# Nanobody variants against a SnoaL-like domain protein

The target is a SnoaL-like domain-containing protein from Actinomycetes, possibly a single domain of it. Its binding site combines a helical stretch with neighbouring strands and loops.

Target sequence: MPDATAAAVHEHVRAFNARDLDALMRGFTEDAVWITGTTTVRGHAALTELFAGAMAELLPTLTVQSLLAGTDRAACQLVETLTVAGEQRICSIAGFYELRDGRIASAKIYREGSADV

Starting nanobody sequence: DVQLVESGGGLVQPGGSLRLSCAASGFTGVVLGTGWFRQAPGKEREFIGSILGRSGSTFYAVSEKGRFTISRDNSKNTLYLQMNSLRPEDTAVYYCAALLFENFDFRHYWGQGTLVTVSS

Predicted structure:
Amino acid sequence: MPDATAAAVHEHVRAFNARDLDALMRGFTEDAVWITGTTTVRGHAALTELFAGAMAELLPTLTVQSLLAGTDRAACQLVETLTVAGEQRICSIAGFYELRDGRIASAKIYREGSADV
Amino acid sequence: DVQLVESGGGLVQPGGSLRLSCAASGFTGVVLGTGWFRQAPGKEREFIGSILGRSGSTFYAVSEKGRFTISRDNSKNTLYLQMNSLRPEDTAVYYCAALLFENFDFRHYWGQGTLVTVSS
């Protein structure tokens, strides 16, 4: 259902922003794949490293700008605010998500490389 | 430049132990984690575990079942993998890896690997 797919993406963002790693990881299938740039991260253990590291080291906040949801796929535009070496940075993100049983099974994440000024 | 250099691989008998070392230098950006992967012949590279950059928390793949321990010595910029109760299926090339955030995205850096052979 498109509503459930949208809810899963919104819950991912909520858990991420809350730094709630347990809730965040419950939103992924056990075999989930996360692709960002030239990096592919597979499975719960490696995904936990990715998100725990990002949360602790970058202090990120995601804001959903636009979300298109189908039955088991979604495309999302986000803005991410980060702290890098004490400076706030803003990054635009496009994410393409595939769900299985209401959980994220794969995500392909595109980043602009720099924030607009 | 980021450099990761593994050492300590070799031939070991089943049931034996081996400690791998990874000398790390040249980190740029934000270090999210450092850890170990392995690749057995004909298989995909497999995550073993890592240590988070600031907190020092460790994460392990479930398949390791407590036989492997990751540690680091920040005064020497060295990451270690202690492997105990080795089995023939642990035969693989072992890679030190670092996950960084740089140029607004996530990047893995890899060492060249060190071969571990577990055989009678």

All structures and outcomes are computed rather than measured, so every statement about binding is a prediction. Numbering is sequential along each chain and follows no antibody scheme. Each variant makes swaps in the binder of the best design so far and is compared with that design.

## CDR1 and the hydrophobic patch

L32I and G33R alter CDR1, where Leu32 rests on target Gly53, Glu57 and Leu58, and Gly33 grazes target Glu49. The modelled interface deteriorates sharply. Ile32 keeps the same partners and Arg33 meets Glu49, but binder Phe47, Leu52 and Phe59 lose helix contacts, suggesting crowding by arginine.

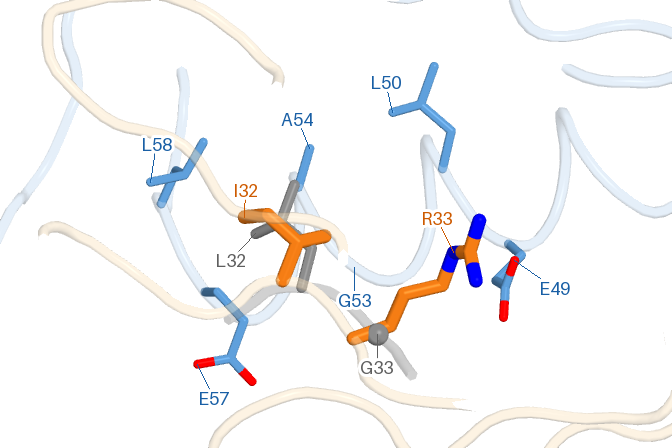
L32I and G33R near target Glu49, Gly53, Glu57 and Leu58, with old side chains gray, new ones orange and target residues blue. These views use one predicted model apiece and draw its polar contacts as dashes; the description keeps to bonds found in a majority of the models.

L32V shortens the same leucine, while F101L replaces a CDR3 ring lying against target Leu58, Leu82, Val84 and Arg111. This variant is predicted to bind far worse. Val32 reaches only target Gly53 and Leu101 only Leu58, so both may be too small.

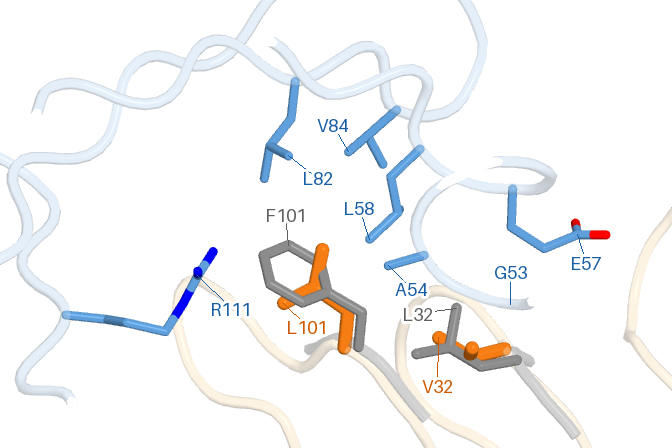
L32V and F101L beside target Gly53, Leu58, Leu82 and Val84.

G33T adds a side chain near target Glu49, and F101G removes the ring from the hydrophobic patch around target Leu82. The pair is predicted to be severely damaging. No reliable pose emerges, though lost hydrophobic packing is a plausible cause.

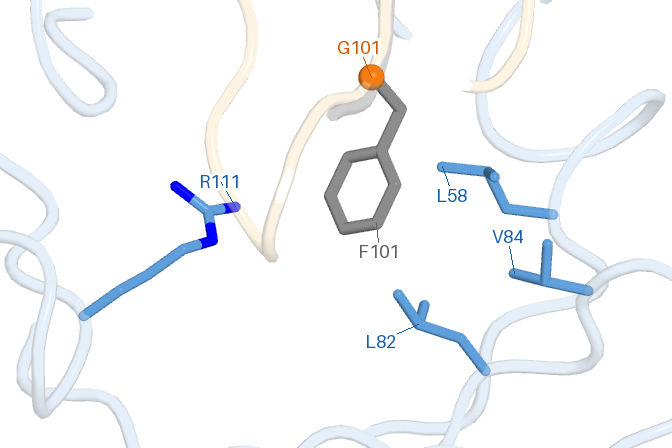
F101G with target Leu58, Leu82, Val84 and Arg111.

## The helix face and adjoining strand

L52Q changes a CDR2 leucine touching target Glu49 and Ala52. It comes with F106H, at a CDR3 ring nestled among target Thr36, Leu50, Ala54, Leu58 and Arg111. Predicted binding is much worse. Gln52 retains only Ala52, while His106 hydrogen-bonds to Thr36 but leaves Ala54, Leu58 and Arg111. Polar side chains probably suit these largely nonpolar contacts poorly.

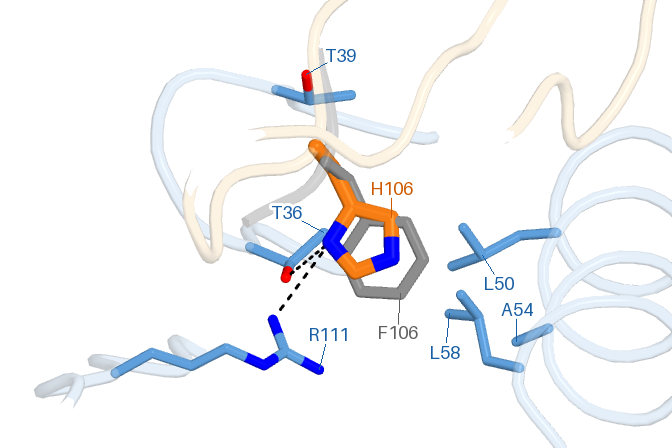
F106H among target Thr36, Leu50, Ala54 and Leu58.

S50R replaces a CDR2 serine hydrogen-bonded to target Glu49, and L99V trims a CDR3 leucine touching target Leu50. The swaps are predicted to destabilize the complex greatly. The binder cannot be placed with confidence; arginine may be too long here despite its complementary charge.

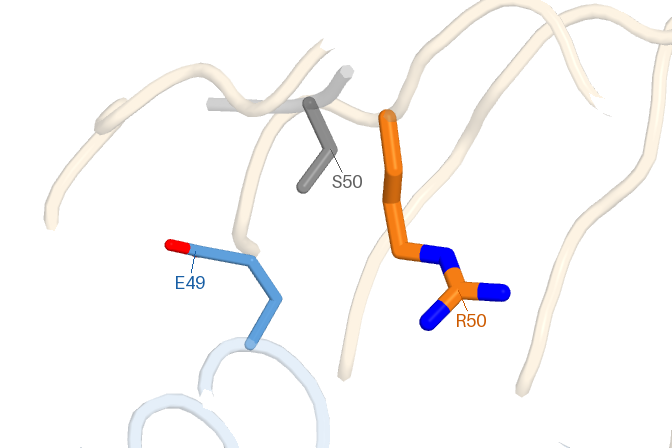
S50R next to target Glu49.

## CDR3 along the target's strands and loops

S55G removes a CDR2 side chain that brushes target Glu57. Alongside it, D105E lengthens an aspartate that forms a salt bridge with target Arg111 and hydrogen bonds with Thr36 and the Gly37 backbone. The modelled interface improves, and both swaps are kept. Gly55 has no steady partner and Glu105 simply leans on Arg111, so the contacts do not explain the gain.

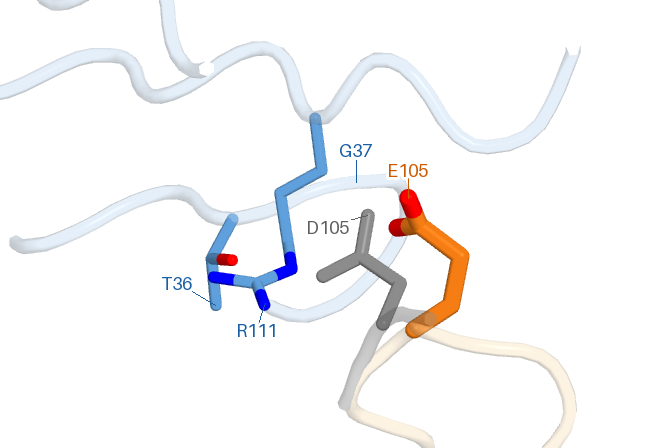
D105E with target Thr36, Gly37 and Arg111.

V31T and R107Y change peripheral residues: Val31 skims target Glu57, and Arg107 skims target Thr38 and Thr39. The variant is predicted to bind better and is carried forward. Thr31 stays peripheral, Tyr107 contacts and hydrogen-bonds to target Asp116, and binder Glu105 gains a bond to the target's Gly37 backbone. These polar contacts may contribute.

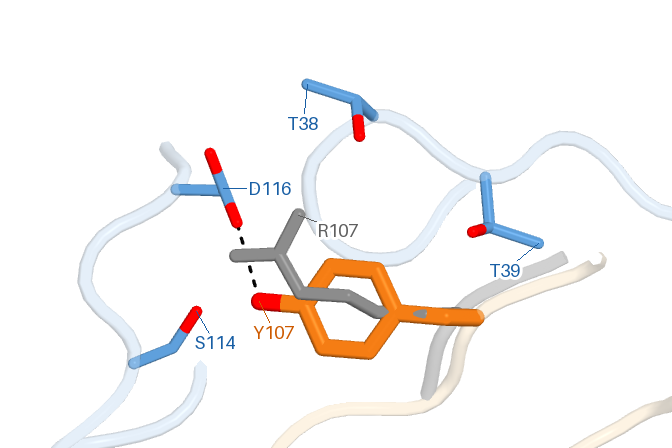
R107Y near target Thr38, Thr39 and Asp116.

G53S alters a CDR2 glycine grazing target Glu57. Its partner F104N replaces a residue whose ring touches target Arg89 and Gly113 and whose backbone bonds to Arg111. Together they are predicted to be advantageous, and both stay. Ser53 remains marginal, while Asn104 meets target Cys91 and adds a hydrogen bond to Arg111, suggesting that a small amide suits this spot. Binder Arg54 also gains target Ala56, although Tyr107 loses its bond to Asp116.

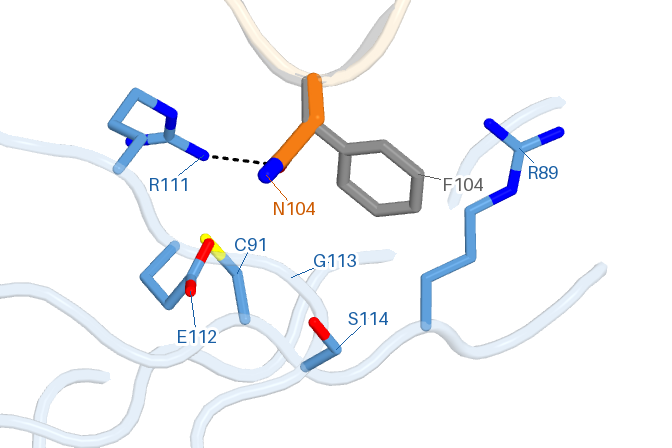
F104N beside target Arg89, Cys91, Arg111 and Gly113.

## The central contacts and their rim

F59K replaces a CDR2 ring lying on target Thr48 and Glu49, and H108Q a CDR3 histidine against target Thr39. The modelled interface deteriorates markedly. Lys59 touches only Thr48, forming no salt bridge with Glu49, and Gln108 bonds to Thr39 through its backbone. Flexible chains may cover these surfaces less well than rings.

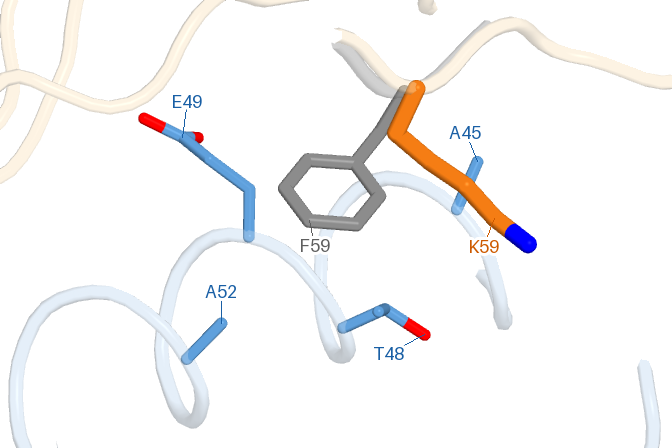
F59K with target Thr48 and Glu49.

L99W enlarges the leucine against target Glu49 and Leu50, while F106Q removes the ring beside target Leu50, Ala54 and Leu58. Far worse binding is predicted. With no dependable pose, crowding by tryptophan and lost nonpolar contact remain only possibilities.

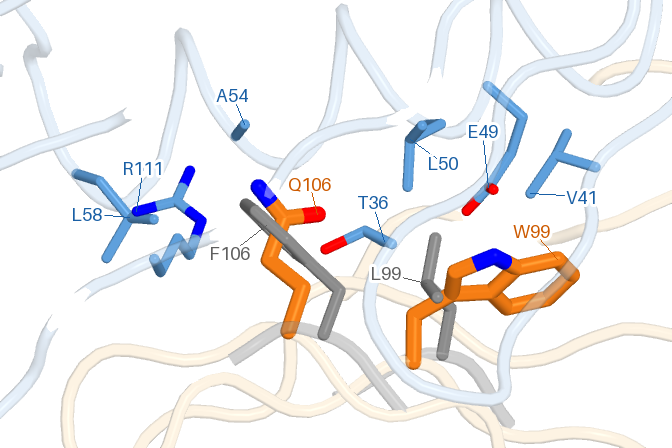
F106Q and L99W among target Glu49, Leu50, Ala54 and Leu58.

F101M exchanges the ring on the hydrophobic patch, and Y107I a tyrosine now just brushing target Thr38 and Thr39. The combination is predicted to destabilize the complex strongly. Ile107 grazes Thr39, and Met101 holds only target Leu58, probably leaving the patch underfilled. Binder Glu105 also loses contact with target Thr36.

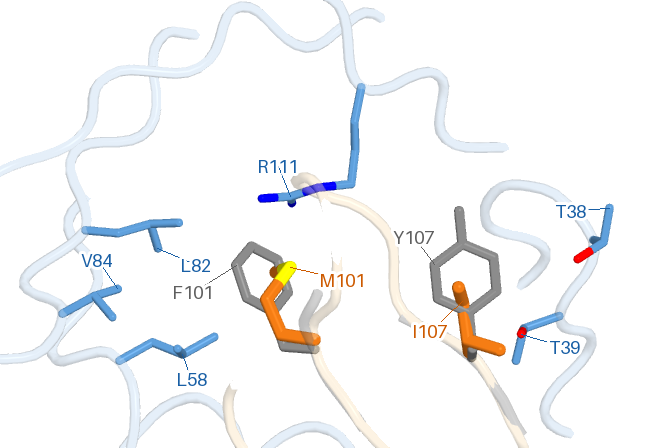
F101M and Y107I near target Thr39, Leu58, Leu82 and Val84.

R54T shortens a CDR2 arginine that bonds to the target's Ala56 backbone and pairs with Glu57, while F106Q again removes the ring beside target Leu50. The effect is predicted to be highly damaging. Again no trustworthy pose results, which casts suspicion on the shared Gln106 without isolating it.

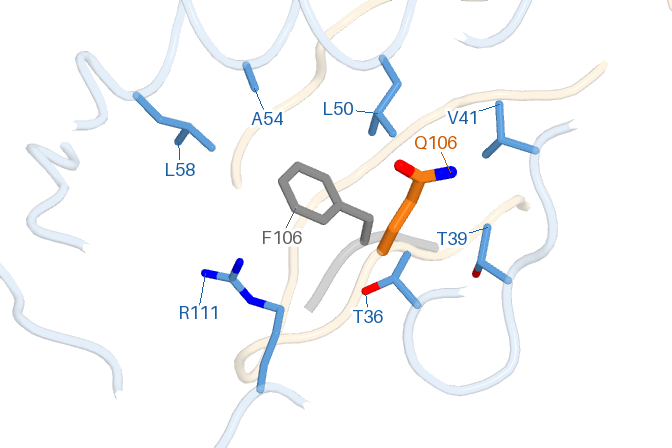
F106Q, laid onto the earlier design's pose, with target Thr36, Leu50, Ala54 and Leu58.

L52H replaces the leucine on target Glu49 and Ala52, and F101L revisits the hydrophobic patch. This variant is predicted to bind much worse. His52 only skims the helix and Leu101 again reaches just target Leu58, so lost packing at either site could be responsible.

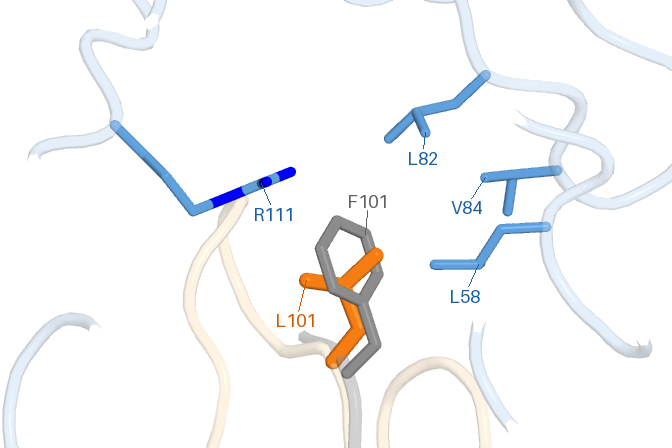
F101L facing target Leu58, Leu82, Val84 and Arg111.

R54K changes the cation beside target Ala56 and Glu57, and F106Y adds a hydroxyl to the ring against target Leu50 and Arg111. The pair is predicted to be tolerated, with essentially no change, and is not adopted. Lys54 loses the salt bridge and Tyr106 loses Arg111, but their other contacts persist, which apparently suffices.

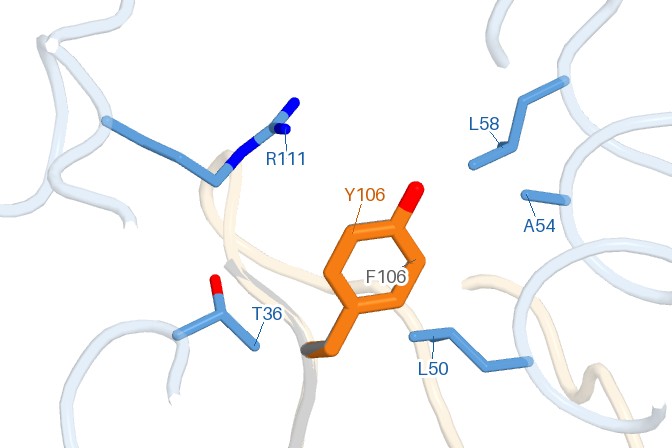
F106Y among target Thr36, Leu50, Ala54, Leu58 and Arg111.

## The acidic helix and the Arg111 region

L52D and F59M alter residues that together cover target Thr48, Glu49 and Ala52. The modelled interface deteriorates greatly. Met59 keeps its partners, but Asp52 has no stable contact and binder Arg54 loses packing against target Ala56 and Glu57. The helix's glutamates may repel the new carboxylate.

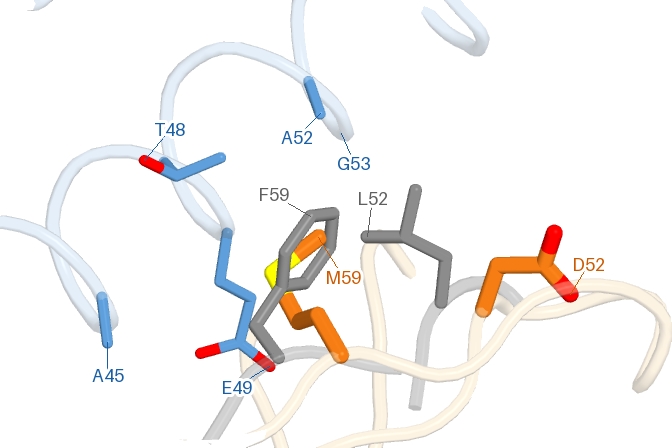
F59M and L52D along target Thr48, Glu49 and Ala52.

F101W enlarges the ring on the hydrophobic patch, and E105D shortens the glutamate bonded to target Thr36 and Gly37. Predicted binding falls steeply. Trp101 keeps the patch but loses target Arg111, while Asp105 keeps its hydrogen bonds and pairs with Arg111. Binder Ser50 loses its bond to target Glu49, hinting that the larger ring shifts the binder, though the return to aspartate may also matter.

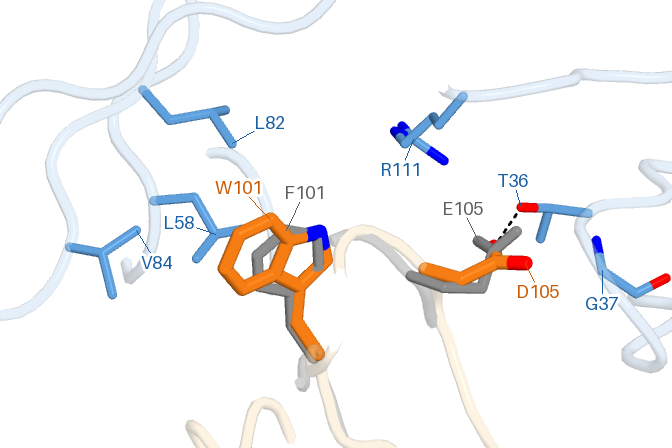
F101W and E105D with target Thr36, Leu58, Leu82 and Arg111.

F59Y and F101Y add hydroxyls to the rings on target Thr48 and Glu49 and on the hydrophobic patch, respectively. The variant is predicted to bind about equally well and is not kept. Both rings preserve their packing, probably explaining the tolerance. Tyr59 adds target Ala52, and Tyr101 gains a hydrogen bond to target Arg111 as binder Asn104 loses one.

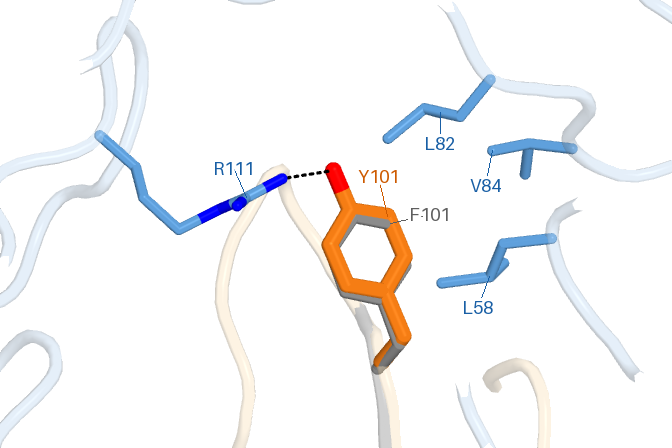
F101Y against target Leu58, Leu82, Val84 and Arg111.

L99M changes the leucine on target Glu49 and Leu50, and N104Y the asparagine touching target Cys91 and bonded to Arg111. The swaps are predicted to destabilize the complex substantially. Met99 retains only Leu50, while Tyr104 touches target Arg89, Cys91 and Gly113 but gives up the Arg111 bonds, a likely cost.

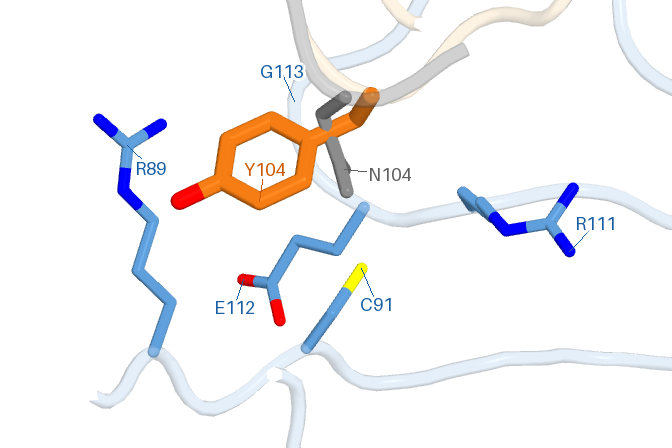
N104Y beside target Arg89, Cys91, Arg111 and Gly113.

## The whole interface

The best design overall carries V31T, G53S, S55G, F104N, D105E and R107Y. It is predicted to bind far better than the start, with a confidently modelled interface. These swaps arrived in pairs, so none earns individual credit.

Final nanobody sequence: DVQLVESGGGLVQPGGSLRLSCAASGFTGVTLGTGWFRQAPGKEREFIGSILSRGGSTFYAVSEKGRFTISRDNSKNTLYLQMNSLRPEDTAVYYCAALLFENNEFYHYWGQGTLVTVSS

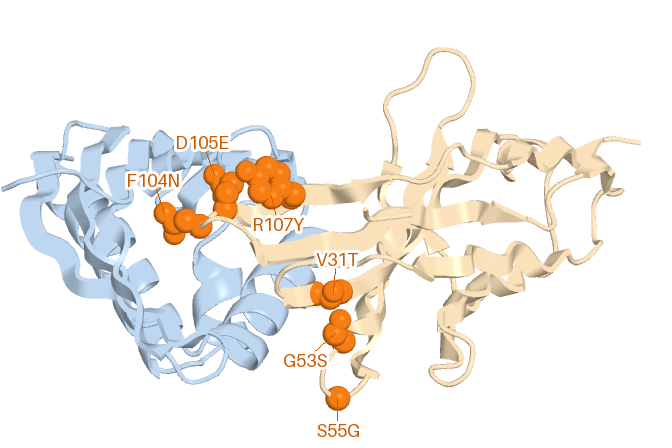
The final complex, with the target pale blue, the binder pale orange and side chains that differ from the start as orange spheres.

The predictions favor phenylalanine or tyrosine at binder positions 101 and 106, covering target Leu50, Ala54, Leu58, Leu82 and Val84. Along the helix they favor leucines at binder positions 32, 52 and 99, an aromatic ring at 59, a small hydrogen-bonding serine at 50 and a long cation at 54. At the polar edge, they favor binder Asn104 bonding to target Arg111, Glu105 bonding to target Thr36 and Gly37, and His108 resting on target Thr39.

With the caution that all the evidence comes from paired swaps, the predictions argue against nonaromatic residues or tryptophan at binder position 101, histidine or glutamine at 106, polar or charged residues at 52, and arginine at 33 or 50.